# Tuning a nanobody against Cmr5

The target was the CRISPR type III-B/RAMP module-associated protein Cmr5, from the Terrabacteria group.

Target sequence: MASRQRTLEQERGNHAWQKVSDIQDKSFRTEYRALVRKLPSHIMLTGLGQTLAFLQAKAGSGSNEHHALERHLSEWVVQELTGKALKESGYSSLLLWILNAQRTTDDYRRATSETLAYVAWLKRFAEALIPENSL

Starting nanobody, numbered sequentially rather than by an antibody scheme: QVQLVESGGGLVQAGGSLRLSCAASGFTALFVAIWWYRQAPGKEREWVAAINLNLDKTWYADSVKGRFTISRDNAKNTVYLQMNSLKPEDTAVYYCNVRLFDLDDPDRDYWGQGTQVTVSA

The two are predicted to dock like this:
Amino acid sequence: MASRQRTLEQERGNHAWQKVSDIQDKSFRTEYRALVRKLPSHIMLTGLGQTLAFLQAKAGSGSNEHHALERHLSEWVVQELTGKALKESGYSSLLLWILNAQRTTDDYRRATSETLAYVAWLKRFAEALIPENSL
Amino acid sequence: QVQLVESGGGLVQAGGSLRLSCAASGFTALFVAIWWYRQAPGKEREWVAAINLNLDKTWYADSVKGRFTISRDNAKNTVYLQMNSLKPEDTAVYYCNVRLFDLDDPDRDYWGQGTQVTVSA
Repeated sequence: MASRQRTLEQERGNHAWQKVSDIQDKSFRTEYRALVRKLPSHIMLTGLGQTLAFLQAKAGSGSNEHHALERHLSEWVVQELTGKALKESGYSSLLLWILNAQRTTDDYRRATSETLAYVAWLKRFAEALIPENSL
Repeated sequence: QVQLVESGGGLVQAGGSLRLSCAASGFTALFVAIWWYRQAPGKEREWVAAINLNLDKTWYADSVKGRFTISRDNAKNTVYLQMNSLKPEDTAVYYCNVRLFDLDDPDRDYWGQGTQVTVSA
């Protein structure tokens, strides 16, 4: 019988499995794999806020791996932090959520922890589901 | 103990069909993907098709899209690769690969011994 922590971890995995599976049909799938593999280190070295800003800047207005990863993070993490789907949360992105003036240090810590836990599943599945360079 | 048994290979004329089976047993995991790979003589092993068993989602290499279909039976012990409109370039040893993911365990993957598919002109 699953514990509450195992149930949450399973939900992270379920969401990540779906999102990475959706990337399989995208022209930028190998770039997505490479990006998500680097993301945990980027977060640990530069912080969540700078990492999210980096993703948004690189995404621009295009359909690319930076945009996709930014959307994957925002959709899952804002939902876990607020209890509402992203579009119902009042925020368009995780970056905007953490930049709100009312965020506390604990809010930032929770957002970082949840992002790292979710990215671990994205990375794990991207490495398994997206073949490297053999198209 | 994980066991993978491929079957269904053989000799077929171009334009024909074969159905490969991968009987996979002896595992429990939260997330399971099953892959078909192939390897022609003198070439590197290449990915052909895969199924995400949790979501019943499938995807295919461009070279086989529209010709090959991956499926599974309702008992979830066997995965099939239906190969239609076969071409000589499909000639290869076909391998089943099971990839397993769990909460606290490292990723595990297992390979079968392969089944030969030969497509004559």

Every structure and every verdict on binding here came from computation, and none was measured in an experiment.

## Round 1: W59L and R99I

With W59L in CDR2 and R99I in CDR3, the nanobody was predicted to bind worse than the starting design. Its W59 had rested against target Q24, while R99 only grazed target A128. The substitutions traded a broad ring and a positive charge for smaller aliphatic side chains. The variant could not be placed reliably on Cmr5, so its new contacts were unknown, and the starting sequence remained the working design.

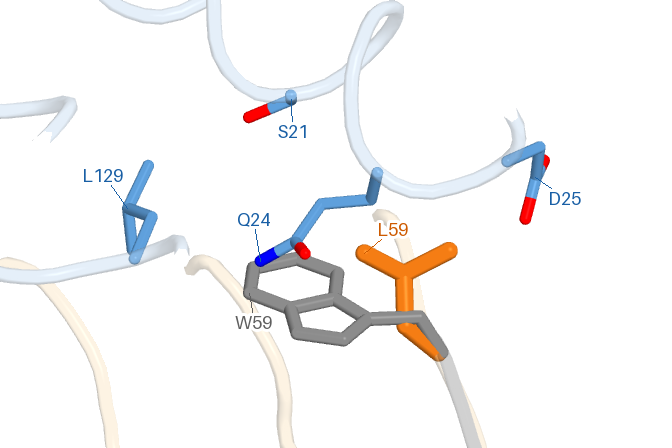
W59L laid onto the earlier design's pose, with the old side chain in gray, the new one in orange, and target S21, Q24, D25 and L129 in blue. The close-ups each come from a single predicted structure, whose polar contacts are dashed; the text counts only contacts that most of the models share.

## Round 2: A33G and K57V

A33G in CDR1 and K57V in CDR2 together lowered predicted affinity. The methyl group of binder A33 had touched target W17, and K57 had been at the edge of contact with target Q18 and D22. Glycine removed that methyl and may have loosened the backbone, while valine removed a charge near an acidic residue. No dependable model of the complex emerged, and either change could have been responsible.

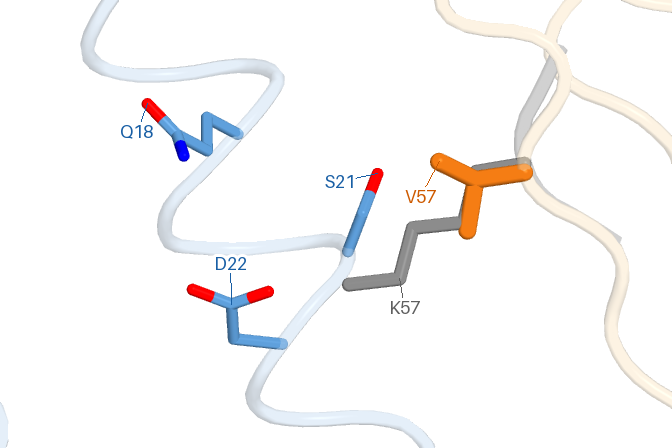
K57V laid onto the earlier design's pose, near target Q18, S21 and D22.

## Round 3: F31Y and F101W

The pair F31Y in CDR1 and F101W in CDR3 was predicted to bind worse. Both phenylalanines had lain against the target's helices: F31 against G13, N14, W121 and F125, and F101 against W17, R124, F125 and A128. An added hydroxyl or a larger ring may have been hard to accommodate on this aromatic surface, although the variant's position was too uncertain to show it.

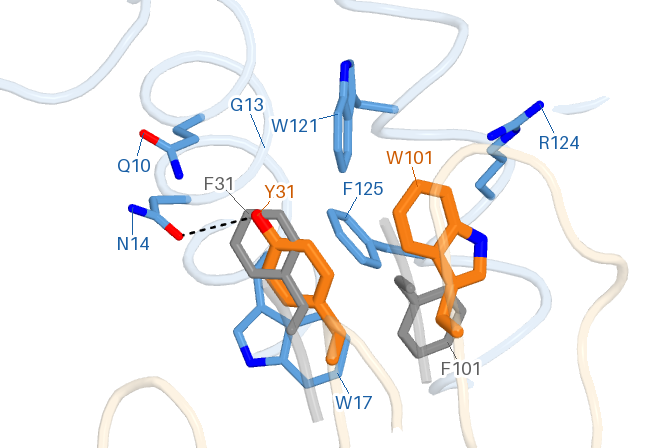
F31Y and F101W with target Q10, G13, N14, W17, W121, R124 and F125.

## Round 4: N52S and L103Y

After N52S in CDR2 and L103Y in CDR3, predicted affinity was lower. Binder N52 had both touched target W17 and hydrogen-bonded to it, and L103 had leaned on target E9. Serine may have been too short to keep the W17 interaction, or tyrosine too bulky for its site. Without a trustworthy structure, the two explanations could not be separated.

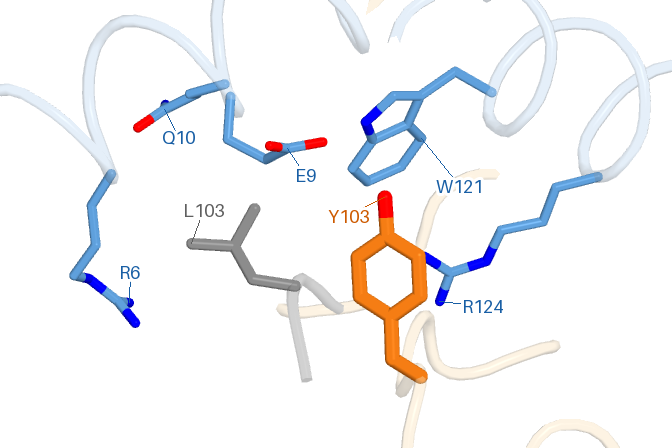
L103Y laid onto the earlier design's pose, beside target R6, E9, Q10, W121 and R124.

## Round 5: L103E and D105S

Two CDR3 substitutions, L103E and D105S, gave a variant predicted to bind worse. The first put a negative charge where leucine had met the acidic target E9. The second removed a negative charge that had skimmed the basic target R124. Both looked electrostatically unfavorable, but that was an inference from the old contacts, since the new complex was not modelled with confidence.

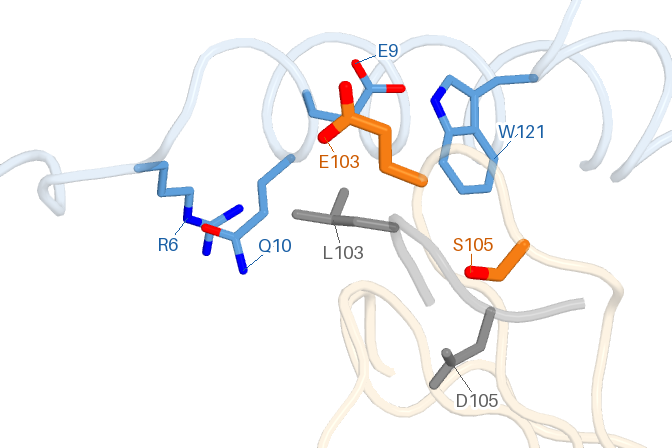
L103E and D105S with target R6, E9, Q10 and W121.

## Round 6: A33V

With A33V alone in CDR1, the nanobody was predicted to bind better. Alanine had reached only target W17, whereas valine kept that contact and also reached target L129. Its two extra methyl groups probably filled space between these hydrophobic side chains, a reading consistent with the poorer showing of the glycine-containing pair in round 2. A33V entered the working design.

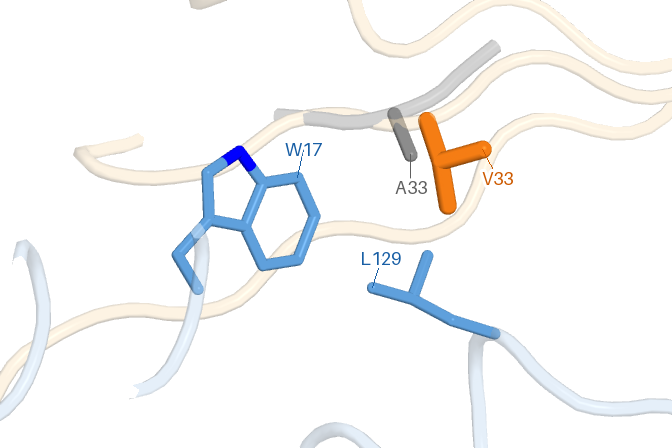
A33V with target W17 and L129.

## Round 7: V32T

V32T, next door in CDR1, made predicted affinity far lower. Binder V32 had only brushed target W17, and the variant had no reliable placement, so the contacts did not explain a loss this large. Threonine is almost the same shape as valine but has a hydroxyl in place of a methyl. One possibility was that the loop needed a nonpolar residue here to position its neighbors F31 and V33. The working design kept valine.

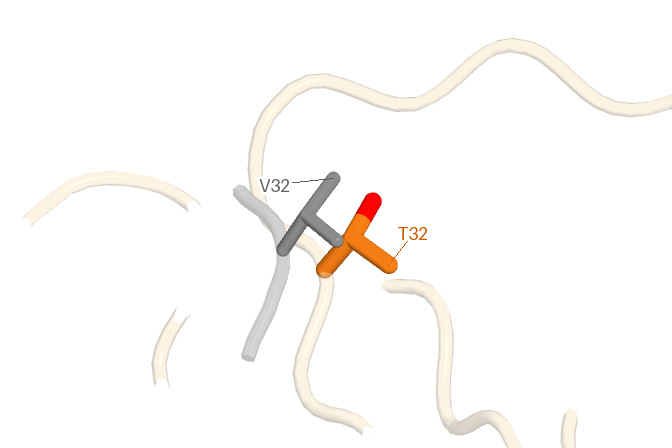
V32T, with no target residue close enough to be drawn.

## Round 8: N52W and W59I

Combining N52W and W59I in CDR2 raised predicted affinity. In the working design, N52 had touched target W17 and hydrogen-bonded to W17 and S21. Tryptophan gave up those bonds but spread across target W17, V20, S21, Q24 and L129. At binder position 59, isoleucine kept the old tryptophan's contact with target Q24 and let go of L129.

Elsewhere, binder K57 switched its salt bridge from target D22 to D25, and binder F101 gained contact with target L129. Covering more of this partly hydrophobic surface plausibly outweighed the lost hydrogen bonds, and the smaller I59 may have made room for W52. The credit belonged to the pair, and both were carried forward.

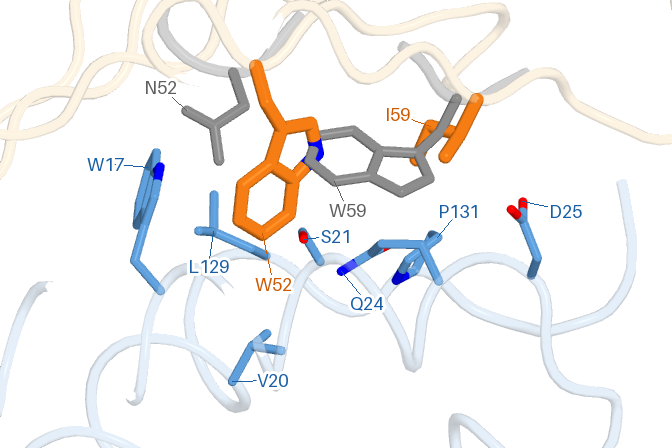
N52W and W59I with target W17, V20, S21, Q24, D25, L129 and P131.

## Round 9: V33I and F101I

The variant carrying V33I in CDR1 and F101I in CDR3 was predicted to bind far worse. Binder V33 and F101 had shared target W17 and L129, with F101 also meeting F125 and A128. Both sites stayed hydrophobic, yet no convincing complex was found. This suggested that shape mattered as well as greasiness, through either crowding at position 33 or loss of the flat ring at 101.

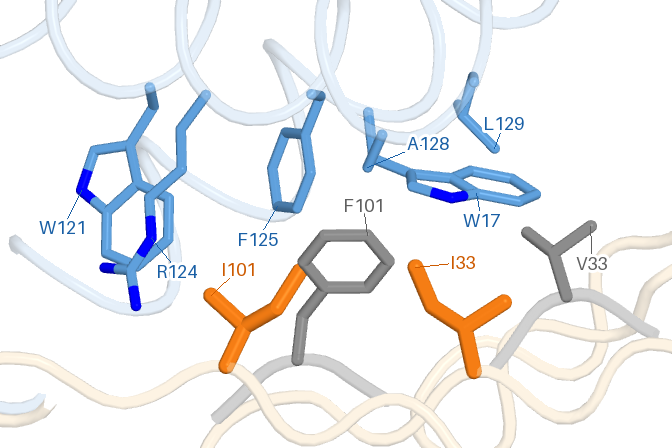
V33I and F101I with target W17, W121, R124, F125, A128 and L129.

## Round 10: F101W and D105N

For F101W with D105N, both in CDR3, predicted affinity was much lower. Binder F101 had sat among target W17, F125, A128 and L129, and D105 had made a backbone hydrogen bond to target R124. Asparagine could in principle keep such a bond, which cast some suspicion on the bulkier tryptophan, also present in round 3. The lost charge could have mattered too, and the variant's contacts remained unresolved.

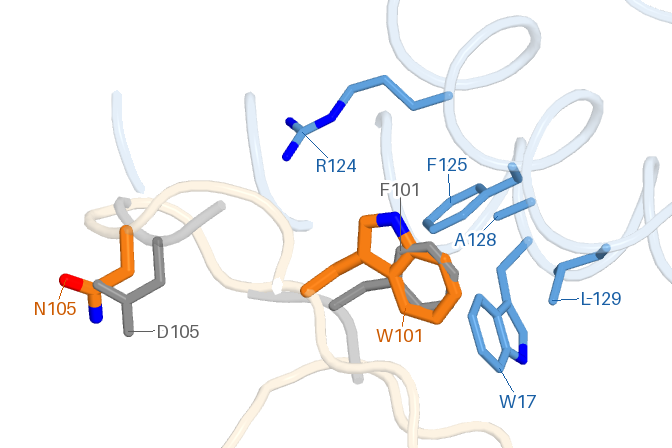
F101W and D105N with target W17, R124, F125, A128 and L129.

## Round 11: F101V

On its own, F101V in CDR3 was predicted to bind far worse. The variant had no well-defined position on the target, but this time the loss could be traced to a single residue. Valine was probably too short to span target W17, F125, A128 and L129 as phenylalanine had, and it offered no ring to the two aromatic residues among them.

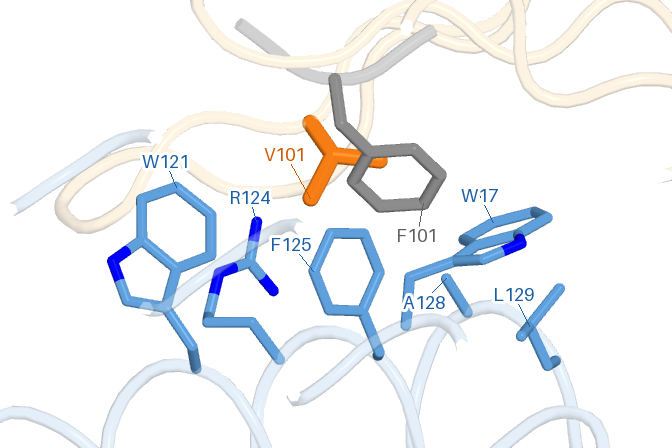
F101V with target W17, W121, R124, F125, A128 and L129.

## Round 12: V33W and D105Y

V33W in CDR1 and D105Y in CDR3 left predicted affinity lower. Binder W33 kept valine's contacts with target W17 and L129 and added A128. Y105 lost the backbone hydrogen bond to target R124 and stayed only loosely in touch with it.

The whole nanobody also shifted. Its L30 gained target E9 and W121, its F31 gained Q10 but lost N14 and W17, and its framework W47 came away from target P131. The large ring at position 33 may have pushed the binder out of its earlier fit, though tyrosine could have contributed. Neither substitution was kept.

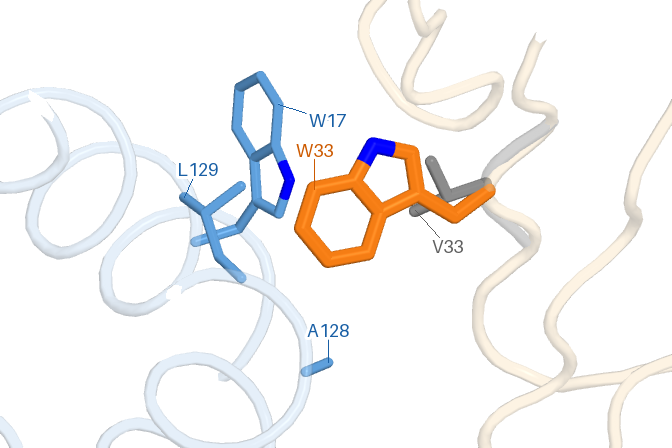
V33W with target W17, A128 and L129, the old binder laid onto the new pose.

## Round 13: F31N and V33A

With F31N and V33A in CDR1, the nanobody was predicted to bind much worse. Binder F31 had covered target G13, N14, W17, W121 and F125, and a small polar amide was probably a poor replacement for a ring there. V33A reversed the gain of round 6 by removing the methyl groups that reached target L129. Both could have hurt, but the modelled complex was too uncertain to interpret.

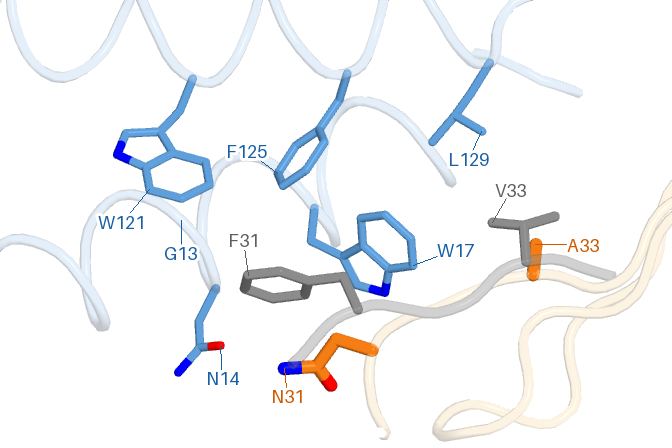
F31N and V33A laid onto the earlier design's pose, with target G13, N14, W17, W121, F125 and L129.

## Round 14: V32T and R99D

Pairing V32T in CDR1 with R99D in CDR3 sharply lowered predicted affinity. In the working design, R99 had hydrogen-bonded to the backbone of target A128, a role that the short, negatively charged aspartate was unlikely to fill. No credible binding arrangement emerged. Because V32T had caused a large drop by itself, this round said little about R99D.

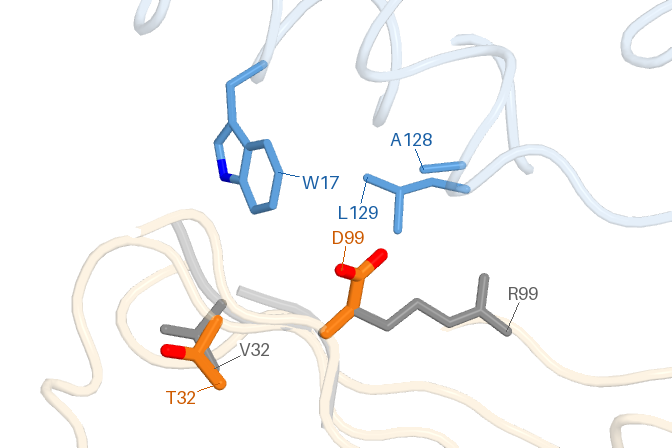
V32T and R99D laid onto the earlier design's pose, with target W17, A128 and L129.

## Round 15: R99K and L103V

The variant carrying R99K and L103V, both in CDR3, was predicted to bind far better. Lysine gave up arginine's hydrogen bond to the backbone of target A128 and lay against target L129 instead. Valine retained leucine's contacts with target E9, Q10 and W121 but no longer touched R6.

Lysine's slender carbon chain may have suited the hydrophobic L129, and the compact valine may have let the loop settle more comfortably. Still, these modest contact changes did not fully explain so large a gain, and neither substitution was tested alone. Both joined the working design.

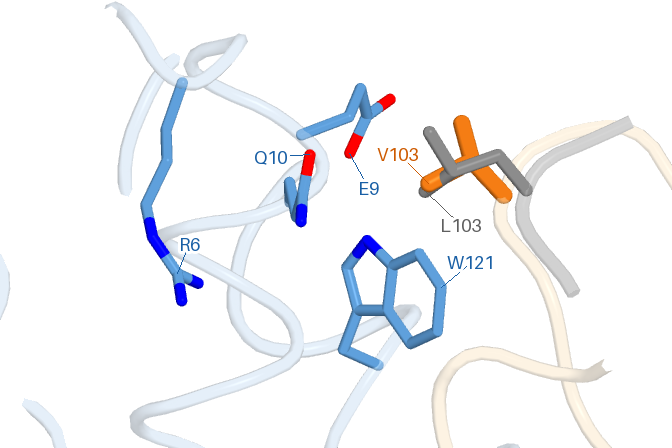
L103V with target R6, E9, Q10 and W121.

## Round 16: F31Y and D107E

After F31Y in CDR1 and D107E in CDR3, predicted affinity was far lower. Tyrosine kept all of phenylalanine's contacts and added hydrogen bonds to the backbone of target Q10 and N14 and to the N14 side chain. Meanwhile, binder D107 had nestled against target R124 in a salt bridge, whereas E107 made only glancing contact with R124 and A128.

Glutamate's extra carbon may have carried the same charge out of position. Tyrosine's hydroxyl may also have cost more to strip of water than its new bonds repaid. Either way, added hydrogen bonds did not ensure a better prediction, and the pair was dropped.

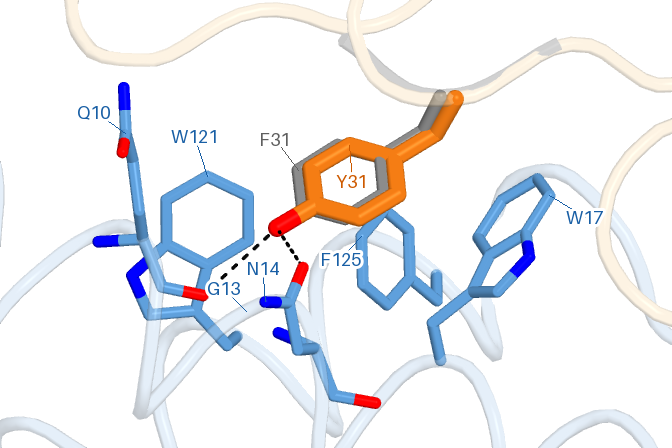
F31Y with target Q10, G13, N14, W17, W121 and F125.

## Round 17: F101E

The single CDR3 substitution F101E was predicted to bind far worse. It placed a carboxylate where the ring had met target W17, F125, A128 and L129, and the variant could not be positioned with any certainty. Burying a charge among nonpolar residues is costly, and that penalty probably compounded the loss of the ring.

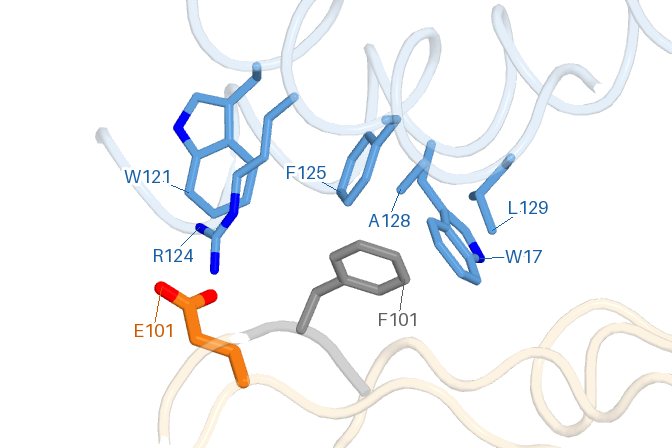
F101E laid onto the earlier design's pose, with target W17, W121, R124, F125, A128 and L129.

## Round 18: W52D

With W52D in CDR2, predicted affinity was much lower. Binder W52 had stretched over target W17, V20, S21, Q24 and L129. The variant yielded no reliable structure, but a small, charged aspartate seemed unlikely to cover that surface or suit its hydrophobic parts. The working design kept tryptophan.

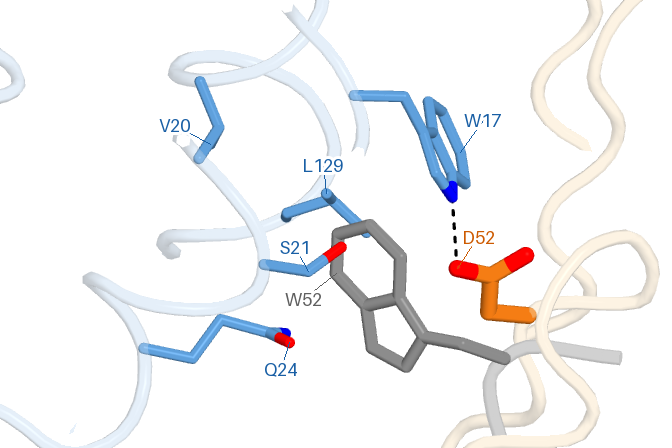
W52D with target W17, V20, S21, Q24 and L129.

## The resulting design

The best design overall came from round 15 and carried A33V, N52W, W59I, R99K and L103V. It was predicted to bind far better than the starting nanobody, and its interface was modelled with confidence.

Final sequence: QVQLVESGGGLVQAGGSLRLSCAASGFTALFVVIWWYRQAPGKEREWVAAIWLNLDKTIYADSVKGRFTISRDNAKNTVYLQMNSLKPEDTAVYYCNVKLFDVDDPDRDYWGQGTQVTVSA

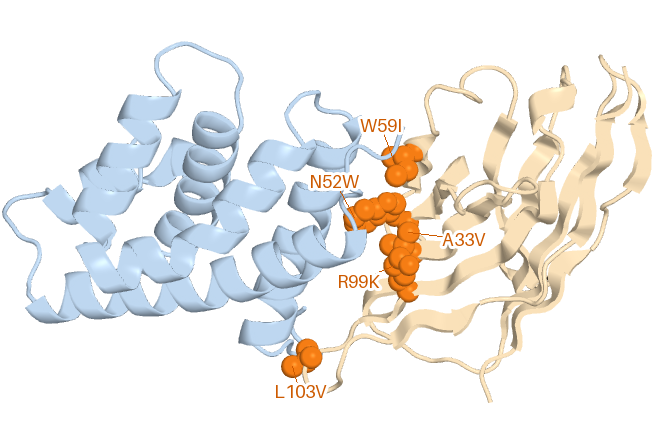
The whole final complex, with the target in pale blue, the binder in pale orange and the side chains that differ from the start as orange spheres.

## What Cmr5 wants from a binder

The predictions favored close hydrophobic coverage of the helical surface around target W17, W121, F125 and L129. Binder F101 and W52 had the clearest support as aromatic anchors, since every single replacement of either sharply lowered predicted affinity. F31 supplied another ring over target G13, W121 and F125, although it was only ever changed in pairs.

Around those rings, the predictions favored moderate size: valine at binder position 33 to bridge target W17 and L129, isoleucine at 59 together with W52, and lysine at 99 together with valine at 103. Binder V32 was best left nonpolar despite its slight contact. The favored model also matched charges at the edges, pairing binder K57 with target D25 and binder D107 with target R124, while binder D102 and D105 held that arginine through backbone hydrogen bonds.

The predictions argued most directly against small or charged residues at binder positions 52 and 101, and against threonine at 32. Paired substitutions gave more tentative warnings against enlarging F101, making F31 more polar, going beyond valine's size at 33 and lengthening D107.